The target was tRNA-specific adenosine deaminase from Acetobacteraceae.

Target sequence: MTKQNGMELALWQAHLAAANGEVPVGAVLLDSAGNVLAQAGNRVEELHDPSAHAEMLVMREAVQQRQGQKLADCTLFVSLEPCPMCAAAMAHFRLGRVVFGAYDPKGGGVEHGARLPHRPETLHRMEVIGGVREQESAEMLKTFFQTLRCR

Starting minibinder sequence: DREMREEMASQLEDLAAYVEENGLSNEEIAREASLLYEEIKKGDADRVLAQMLRLIKALKDRADEEVAAMVSSLYFSVTKYVRAMAAANQ

Backbone model:
């Protein structure tokens, strides 16, 4: 039940990101009680910051709200498989669990590419769940990039 | 094609009814929903998508959990339509 609600919120943030001209990726961070600590979509274009991915924004906000307490008891829901930057950051934030929607064979860093959470040199371990409402997220992204090619 | 437009129109009508019945509508939401309905009838996929995004932006601060679910369903239908129309033009 909480996984469905978290991914619903992440997809809502992805829709808002698309509406603002961003790559449609959304994220939400929930604590162990299911409270929303932070939610955001990509803000790369808005902030002129190539690192302003939805995952980074919510993890930074949540730790600040918790006065530095890290995220071992938290679940990150994100509509797209985190890239290598975000995957590495998740270990620094000591994230307990990541749930993602669409897989990203070209740009992902969790189940594709470097597969950072699974590497033996990664000091922190987290639970990884992919493919949650995958088709909705994948179609949103395909449509976004298709419209860029036509422009 | 026609079936897809009818599905989107039906989903939009359901969304519009829900926001009105639950006091979530305003002039901007009503306008953007009306414009989306007209674009769906015309069938220009790029305009339908653009208008869907305008409706989503109008709903930003008025969406409850049910609105978010209805928007997700409608948006998915819109993306399928956009991709179907693009494939037909290639």
């Amino acid at each position: 039940m909480t996984k469905q609600n978290g991914m619903e919120l992440a997809l809502w943030q992805a829709h808002l990101a698309a509406a603002n001209g961003e790559v449609p990726v959304g994220a939400v961070l929930l604590d162990s009680a299911g409270n929303v600590l932070a939610q955001a979509g990509n803000r790369v274009e808005e902030l002129h910051d190539p690192s302003a991915h939805a995952e980074m924004l919510v993890m930074r906000e949540a730790v600040q709200q918790r006065q530095g307490q890290k995220l071992a008891d938290c679940t990150l829901f994100v509509s797209l498989e985190p890239c290598p930057m975000c995957a590495a950051a998740m270990a620094h934030f000591r994230l307990g669990r990541v749930v993602f929607g669409a897989y990203d064979p070209k740009g992902g860093g969790v189940e594709h590419g470097a597969r950072l959470p699974h590497r033996p040199e990664t000091l922190h371990r987290m639970e990884v769940i992919g493919g949650v409402r995958e088709q909705e997220s994948a179609e949103m992204l395909k449509t976004f990039f298709q419209t860029l090619r036509c422009r | 094609d026609r079936e897809m437009r009818e599905e989107m129109a039906s989903q939009l009508e359901d969304l519009a009814a829900y926001v009105e019945e639950n006091g979530l509508s305003n002039e901007e939401i009503a306008r953007e929903a009306s414009l989306l309905y007209e674009e769906i009838k015309k069938g220009d996929a790029d305009r339908v998508l653009a208008q869907m995004l305008r409706l989503i932006k109008a709903l930003k601060d008025r969406a409850d959990e049910e609105v978010a679910a209805m928007v997700s369903s409608l948006y998915f239908s819109v993306t399928k339509y956009v991709r179907a129309m693009a494939a037909a033009n290639q």

All structures and binding effects were predicted by modelling the interfaces, and none was measured.

In round 1, mutating the binder from L to I at position 59 was expected to weaken binding. Both side chains, on helix 3, only grazed target W12, but the backbone of binder A69 lost its hydrogen bond to target E8. Branching closer to the backbone may have shifted the helices. The starting design remained the template, the best design so far, on which each new variant was built.

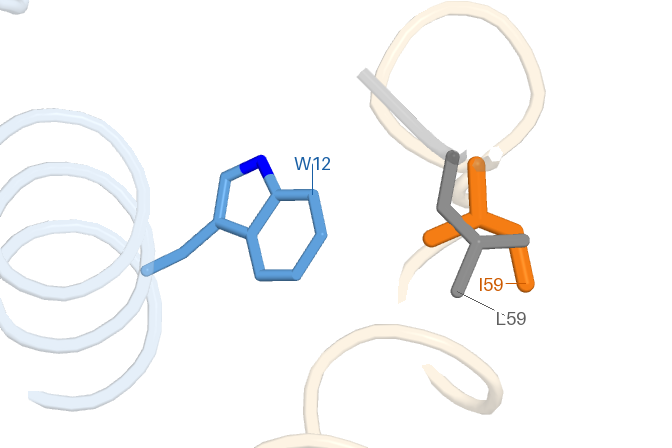
L to I at binder position 59 beside target W12, with the old side chain in gray, the new one in orange and the target in blue. Dashes in these pictures mark polar contacts in a single prediction; some don't hold up in repeat predictions, and the text doesn't count them.

In round 2, as a result of K to V at position 60, predicted affinity toward the target was lost. The lysine, on helix 3, had rested against target L16, whereas the variant could not be placed reliably. Valine may have been too short to replace the hydrocarbon stem of lysine, and the template kept K60.

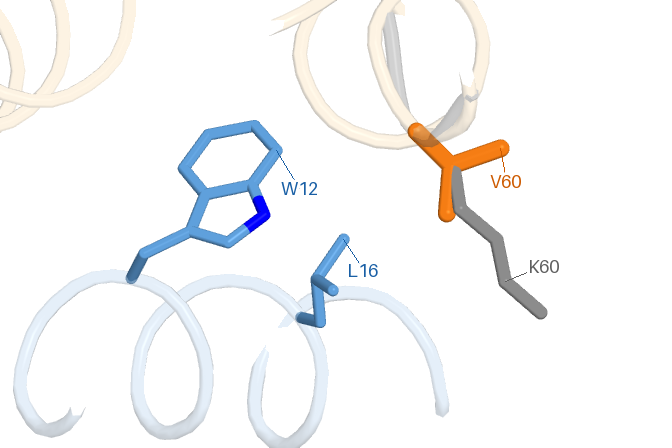
K to V at binder position 60, with target W12 and L16.

With I to L at position 56 in round 3, affinity was estimated to be far lower than that of the template. The isoleucine had reached from helix 3 to target W12, H15, L16 and A19. The variant gave no dependable binding geometry, which suggested that this largely nonpolar patch was sensitive to side-chain shape, since the two residues are isomers.

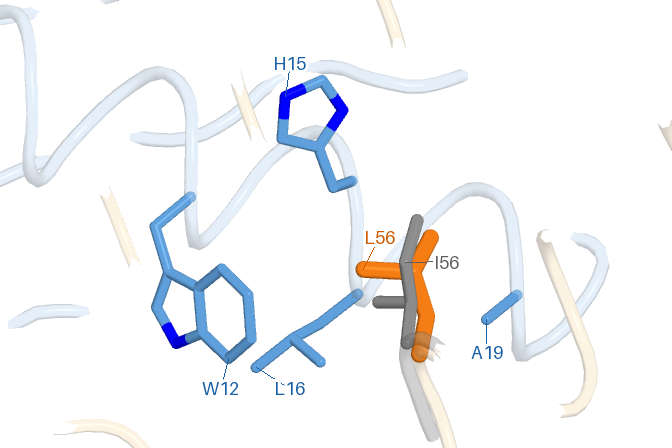
I to L at binder position 56, with target W12, H15, L16 and A19.

The round 4 variant, R to N at position 83, was predicted to bind more tightly than the template. The arginine, on helix 4, had formed a salt bridge with target E139 and a hydrogen bond to Q146, but lay near the like charge of target K142. Asparagine still touched K142 and hydrogen-bonded to target T143 and to both the backbone and side chain of E139. These bonds and the relief of repulsion probably outweighed the lost salt bridge. The mutation was carried forward.

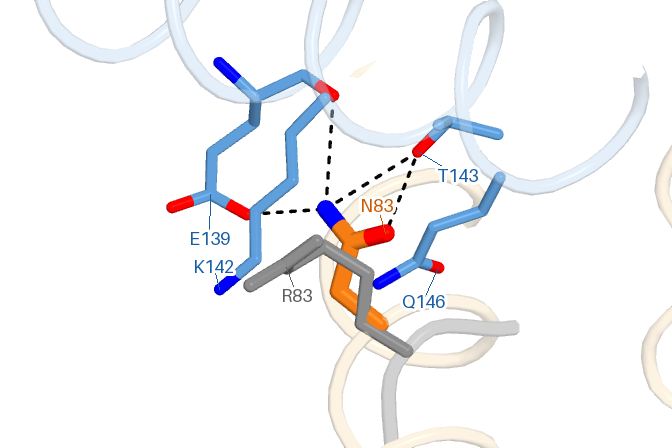
R to N at binder position 83, with target E139, K142, T143 and Q146.

Round 5 combined L to V at position 59 with V to N at position 82, and the pair was expected to weaken binding. Position 59 still skimmed target W12, and position 82, on helix 4, still met target T143. Elsewhere, binder I56 exchanged target W12 for A19, binder K60 left target L16, and the backbone of binder A69 lost its bond to target E8. Helix 3 may have settled differently, though neither mutation could be blamed alone.

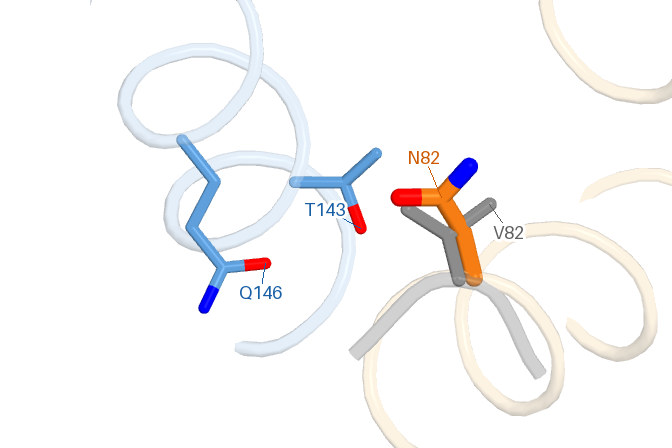
V to N at binder position 82, with target T143 and Q146.

In round 6, as a result of I to Y at position 56 and E to S at position 65, much predicted affinity was lost. Binder I56 had lain against target W12, H15 and L16, while binder E65, on helix 4, had only brushed target Q4 and N5. The variant's placement was uncertain. Crowding by the tyrosine ring was a plausible cause, although the two mutations were not separated.

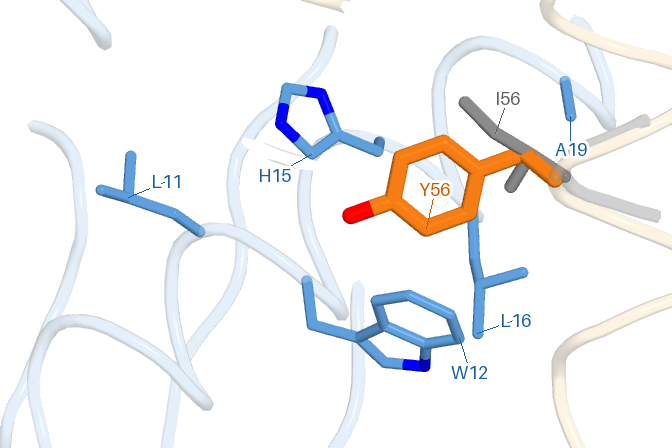
I to Y at binder position 56, with target L11, W12, H15, L16 and A19.

With A to R at position 68 in round 7, affinity was estimated to be far higher than that of the template. The alanine, on helix 4, had reached only target W12, whereas arginine lay against L9 as well. Its long stem probably covered more of this nonpolar surface, outweighing the loss of contact between binder I56 and target W12. The variant became the template.

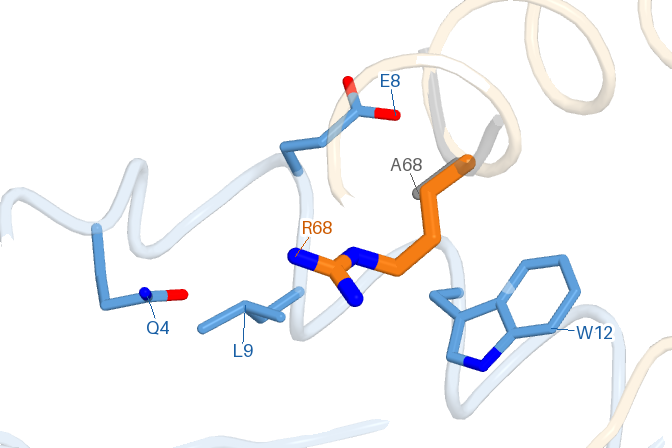
A to R at binder position 68, with target Q4, E8, L9 and W12.

The round 8 variant, T to L at position 79, was predicted to bind far less tightly than the template. Both residues, on helix 4, sat against target E139, M140 and T143, but the backbone hydrogen bond to T143 disappeared. Binder L49 also parted from target T143, and binder A69 and S72 lost their hydrogen bonds to target E8, although binder R68 gained a salt bridge to it. The larger leucine may have wedged a close-fitting interface apart.

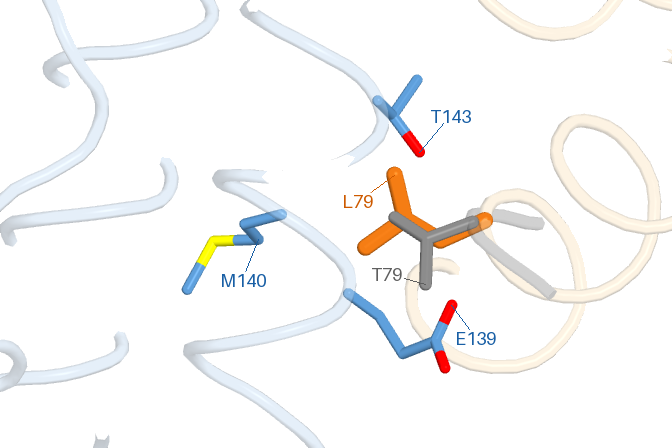
T to L at binder position 79, with target E139, M140 and T143.

In round 9, R to K at position 68 together with T to L at position 79 was expected to weaken binding greatly. Lysine kept the contact with target W12 but not L9, and position 79 again lost its backbone bond to target T143. Binder L49 left target T143, and binder N83 lost its bond to the backbone of target E139. Given round 8, the leucine probably accounted for much of the decline. The template retained R68 and T79.

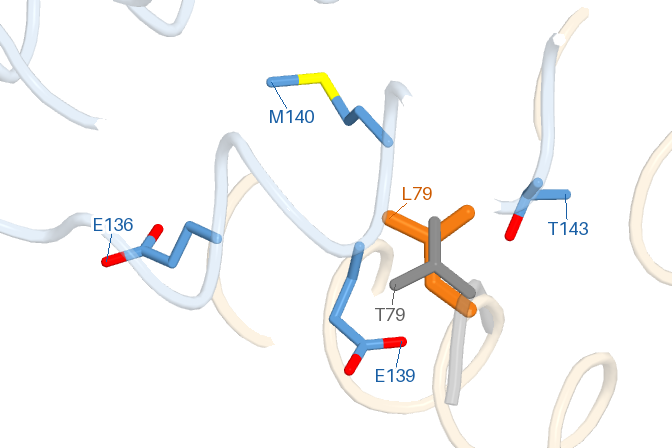
T to L at binder position 79, with target E136, E139, M140 and T143.

In round 10, as a result of R to H at position 68 and K to L at position 80, predicted affinity was gained. Histidine lay against target E8 and W12 in place of L9 and W12, and leucine, on helix 4, settled onto target E139, which lysine had scarcely reached. Closer packing may have offset the loss of backbone hydrogen bonds from binder A69 to target E8 and from binder T79 to target T143. Both mutations were carried forward, their separate contributions unknown.

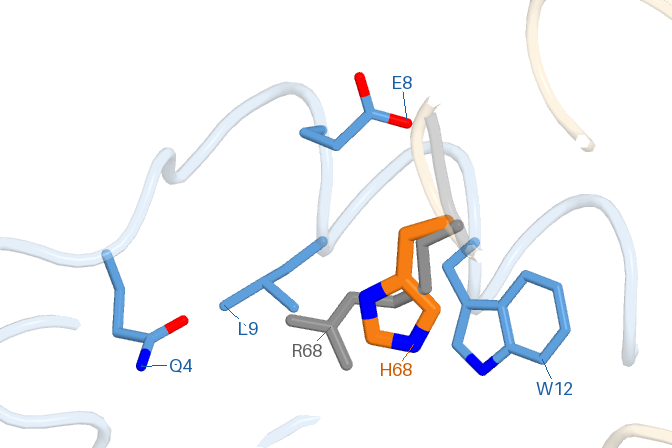
R to H at binder position 68, with target Q4, E8, L9 and W12.

With L to I at position 49 and F to M at position 76 in round 11, affinity was estimated to be far lower than that of the template. Position 49, on helix 3, still touched target T143, and position 76, on helix 4, still covered target Q135, E136 and E139. However, hydrogen bonds from binder S72 to target H15 and from binder N83 to the target E139 backbone were lost, as was contact between binder T79 and target M140. Losing the rigid ring or altering the branching at position 49 may have unseated helix 4.

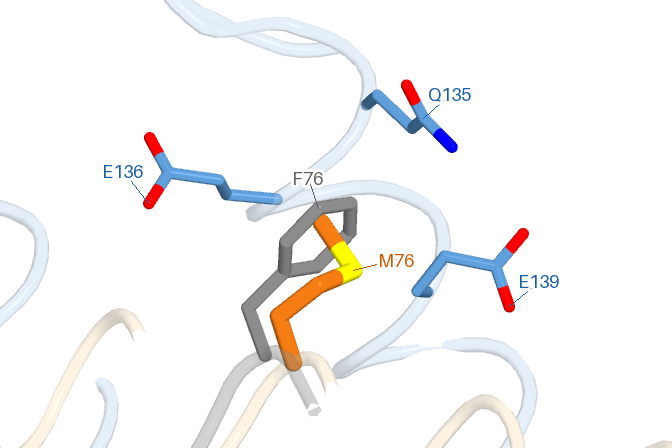
F to M at binder position 76, with target Q135, E136 and E139.

The round 12 variant, H to E at position 68 with V to A at position 71, was predicted to bind less tightly than the template. Both helix 4 positions stayed on target W12, and binder I56 gained target A19, but target E8 lost its contact with position 68 and its hydrogen bond to binder S72. Repulsion between the glutamates, thinner coverage of the tryptophan by alanine, or both could have been responsible.

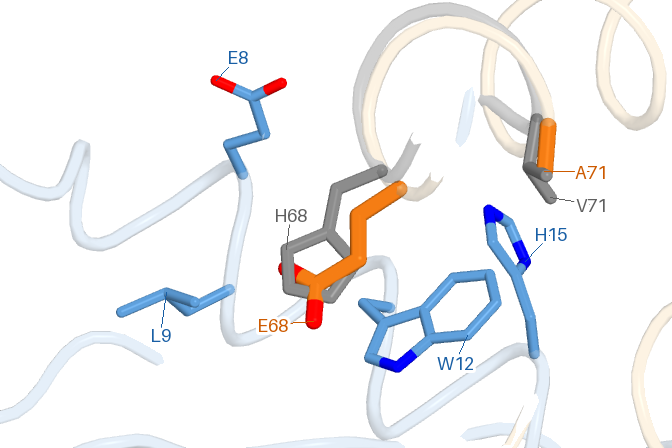
H to E at binder position 68 and V to A at position 71, with target E8, L9, W12 and H15.

In round 13, L to N at position 49 together with Y to F at position 75 was expected to improve binding. Leucine had leaned on target T143, whereas asparagine only skirted T143 and T147. Phenylalanine, on helix 4, kept tyrosine's contacts with target H15 and M140, suggesting that the hydroxyl was dispensable. Binder T79 regained its backbone hydrogen bond to target T143, perhaps reflecting a closer fit allowed by either mutation. Both entered the template.

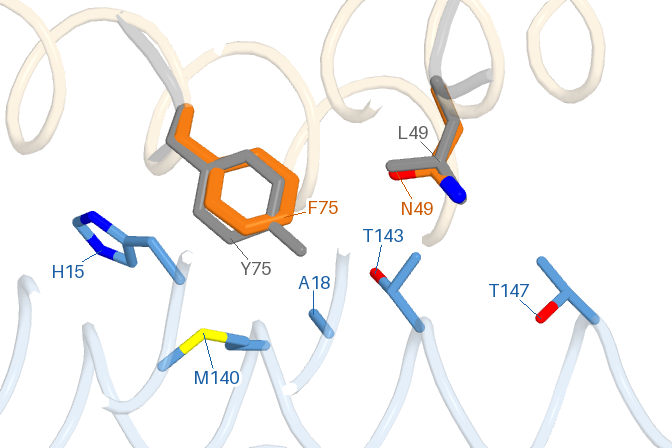
Y to F at binder position 75 and L to N at position 49, with target H15, A18, M140, T143 and T147.

In round 14, as a result of I to T at position 56, predicted affinity was lost. Isoleucine had contacted target H15 and L16, but threonine reached only H15. It preserved the branching near the backbone, yet was probably too small and polar to pair with the target's leucine. The template kept I56.

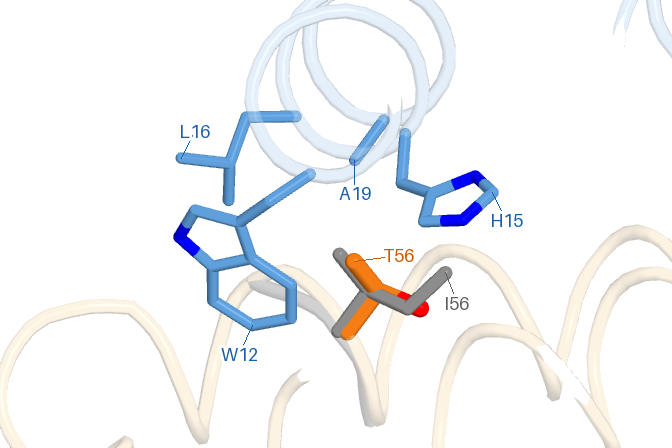
I to T at binder position 56, with target W12, H15, L16 and A19.

With H to M at position 68 in round 15, affinity was estimated to be close to that of the template. In this template, histidine touched target E8 and W12 and also hydrogen-bonded to W12. Methionine lay against target L9 and W12, apparently trading the polar interaction for nonpolar contact of similar value. Histidine was retained.

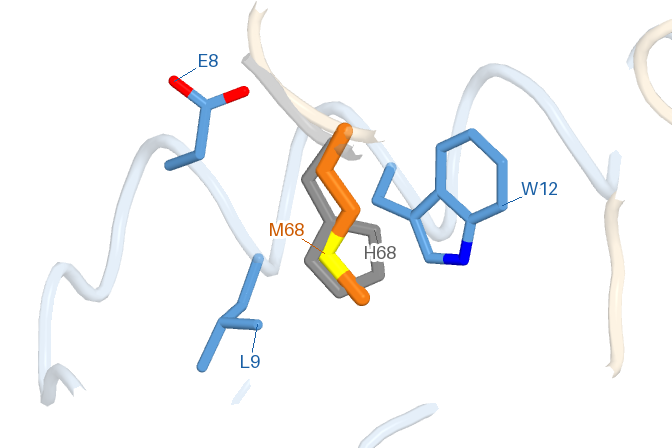
H to M at binder position 68, with target E8, L9 and W12.

The round 16 variant, K to T at position 60 with A to Q at position 86, was predicted to bind less tightly than the template. Position 60 stayed on target L16, position 86 on helix 4 stayed on target Q146, and binder I56 gained target A19, so the contacts did not explain the result. Threonine, like valine in round 2, tends to suit helices poorly, but the glutamine could also have contributed.

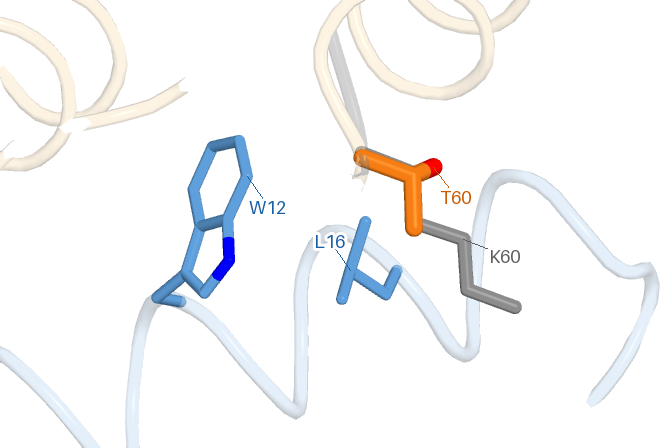
K to T at binder position 60, with target W12 and L16.

In round 17, L to H at position 80 was expected to weaken binding. Leucine had rested on target E139, whereas histidine made only glancing contact. An aliphatic side chain probably fitted the hydrocarbon part of that glutamate better than a polar ring did, and the template kept L80.

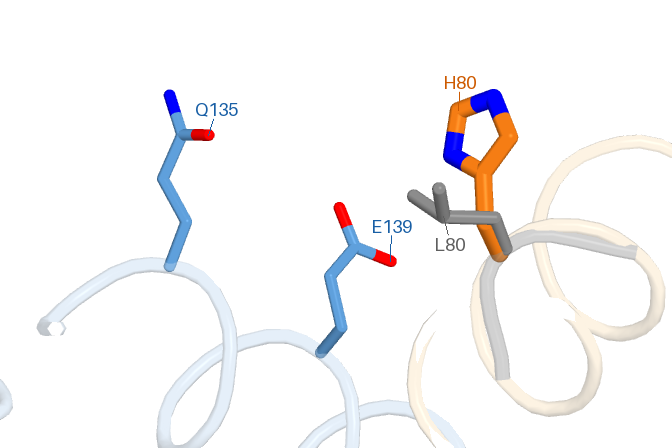
L to H at binder position 80, with target Q135 and E139.

The best design overall was the template from round 13. It carried L to N at position 49, A to H at position 68, Y to F at position 75, K to L at position 80 and R to N at position 83. Its interface was modelled with confidence, and its predicted binding was far stronger than that of the start.

Final minibinder sequence: DREMREEMASQLEDLAAYVEENGLSNEEIAREASLLYEEIKKGDADRVNAQMLRLIKALKDRADEEVHAMVSSLFFSVTLYVNAMAAANQ

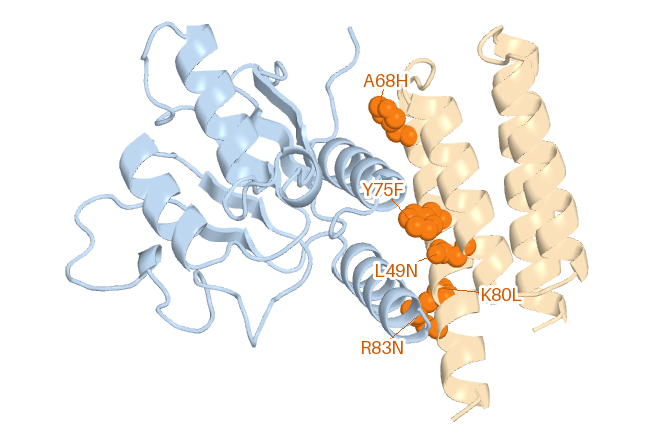
The final complex, with the target in pale blue, the binder in pale orange and the side chains that differ from the start as orange spheres.

Overall, the predictions favored a binder that laid helices 3 and 4 across two helical stretches of the target. On helix 3, binder L53 covered target A18 and A19, while binder I56 covered target H15 and L16 with support from the long side chain of binder K60. Target W12 was met by binder A63, V71 and position 68, where arginine, histidine or methionine served well. Binder S72 supplied a hydrogen bond to target E8. Further along helix 4, the favored binder residues were aromatic F75 and F76, compact T79, aliphatic L80 and neutral, hydrogen-bonding N83, which together engaged the target from Q135 to T143.

The predictions disfavored reshaping or shrinking binder I56, shortening K60 to a branched residue, and placing isoleucine at position 59, leucine at 79 or histidine at 80. Arginine at position 83, beside target K142, also fared worse than asparagine. With less certainty, because these mutations came in pairs, the predictions argued against an acidic residue near target E8, a smaller side chain at binder position 71 and removal of the ring at position 76.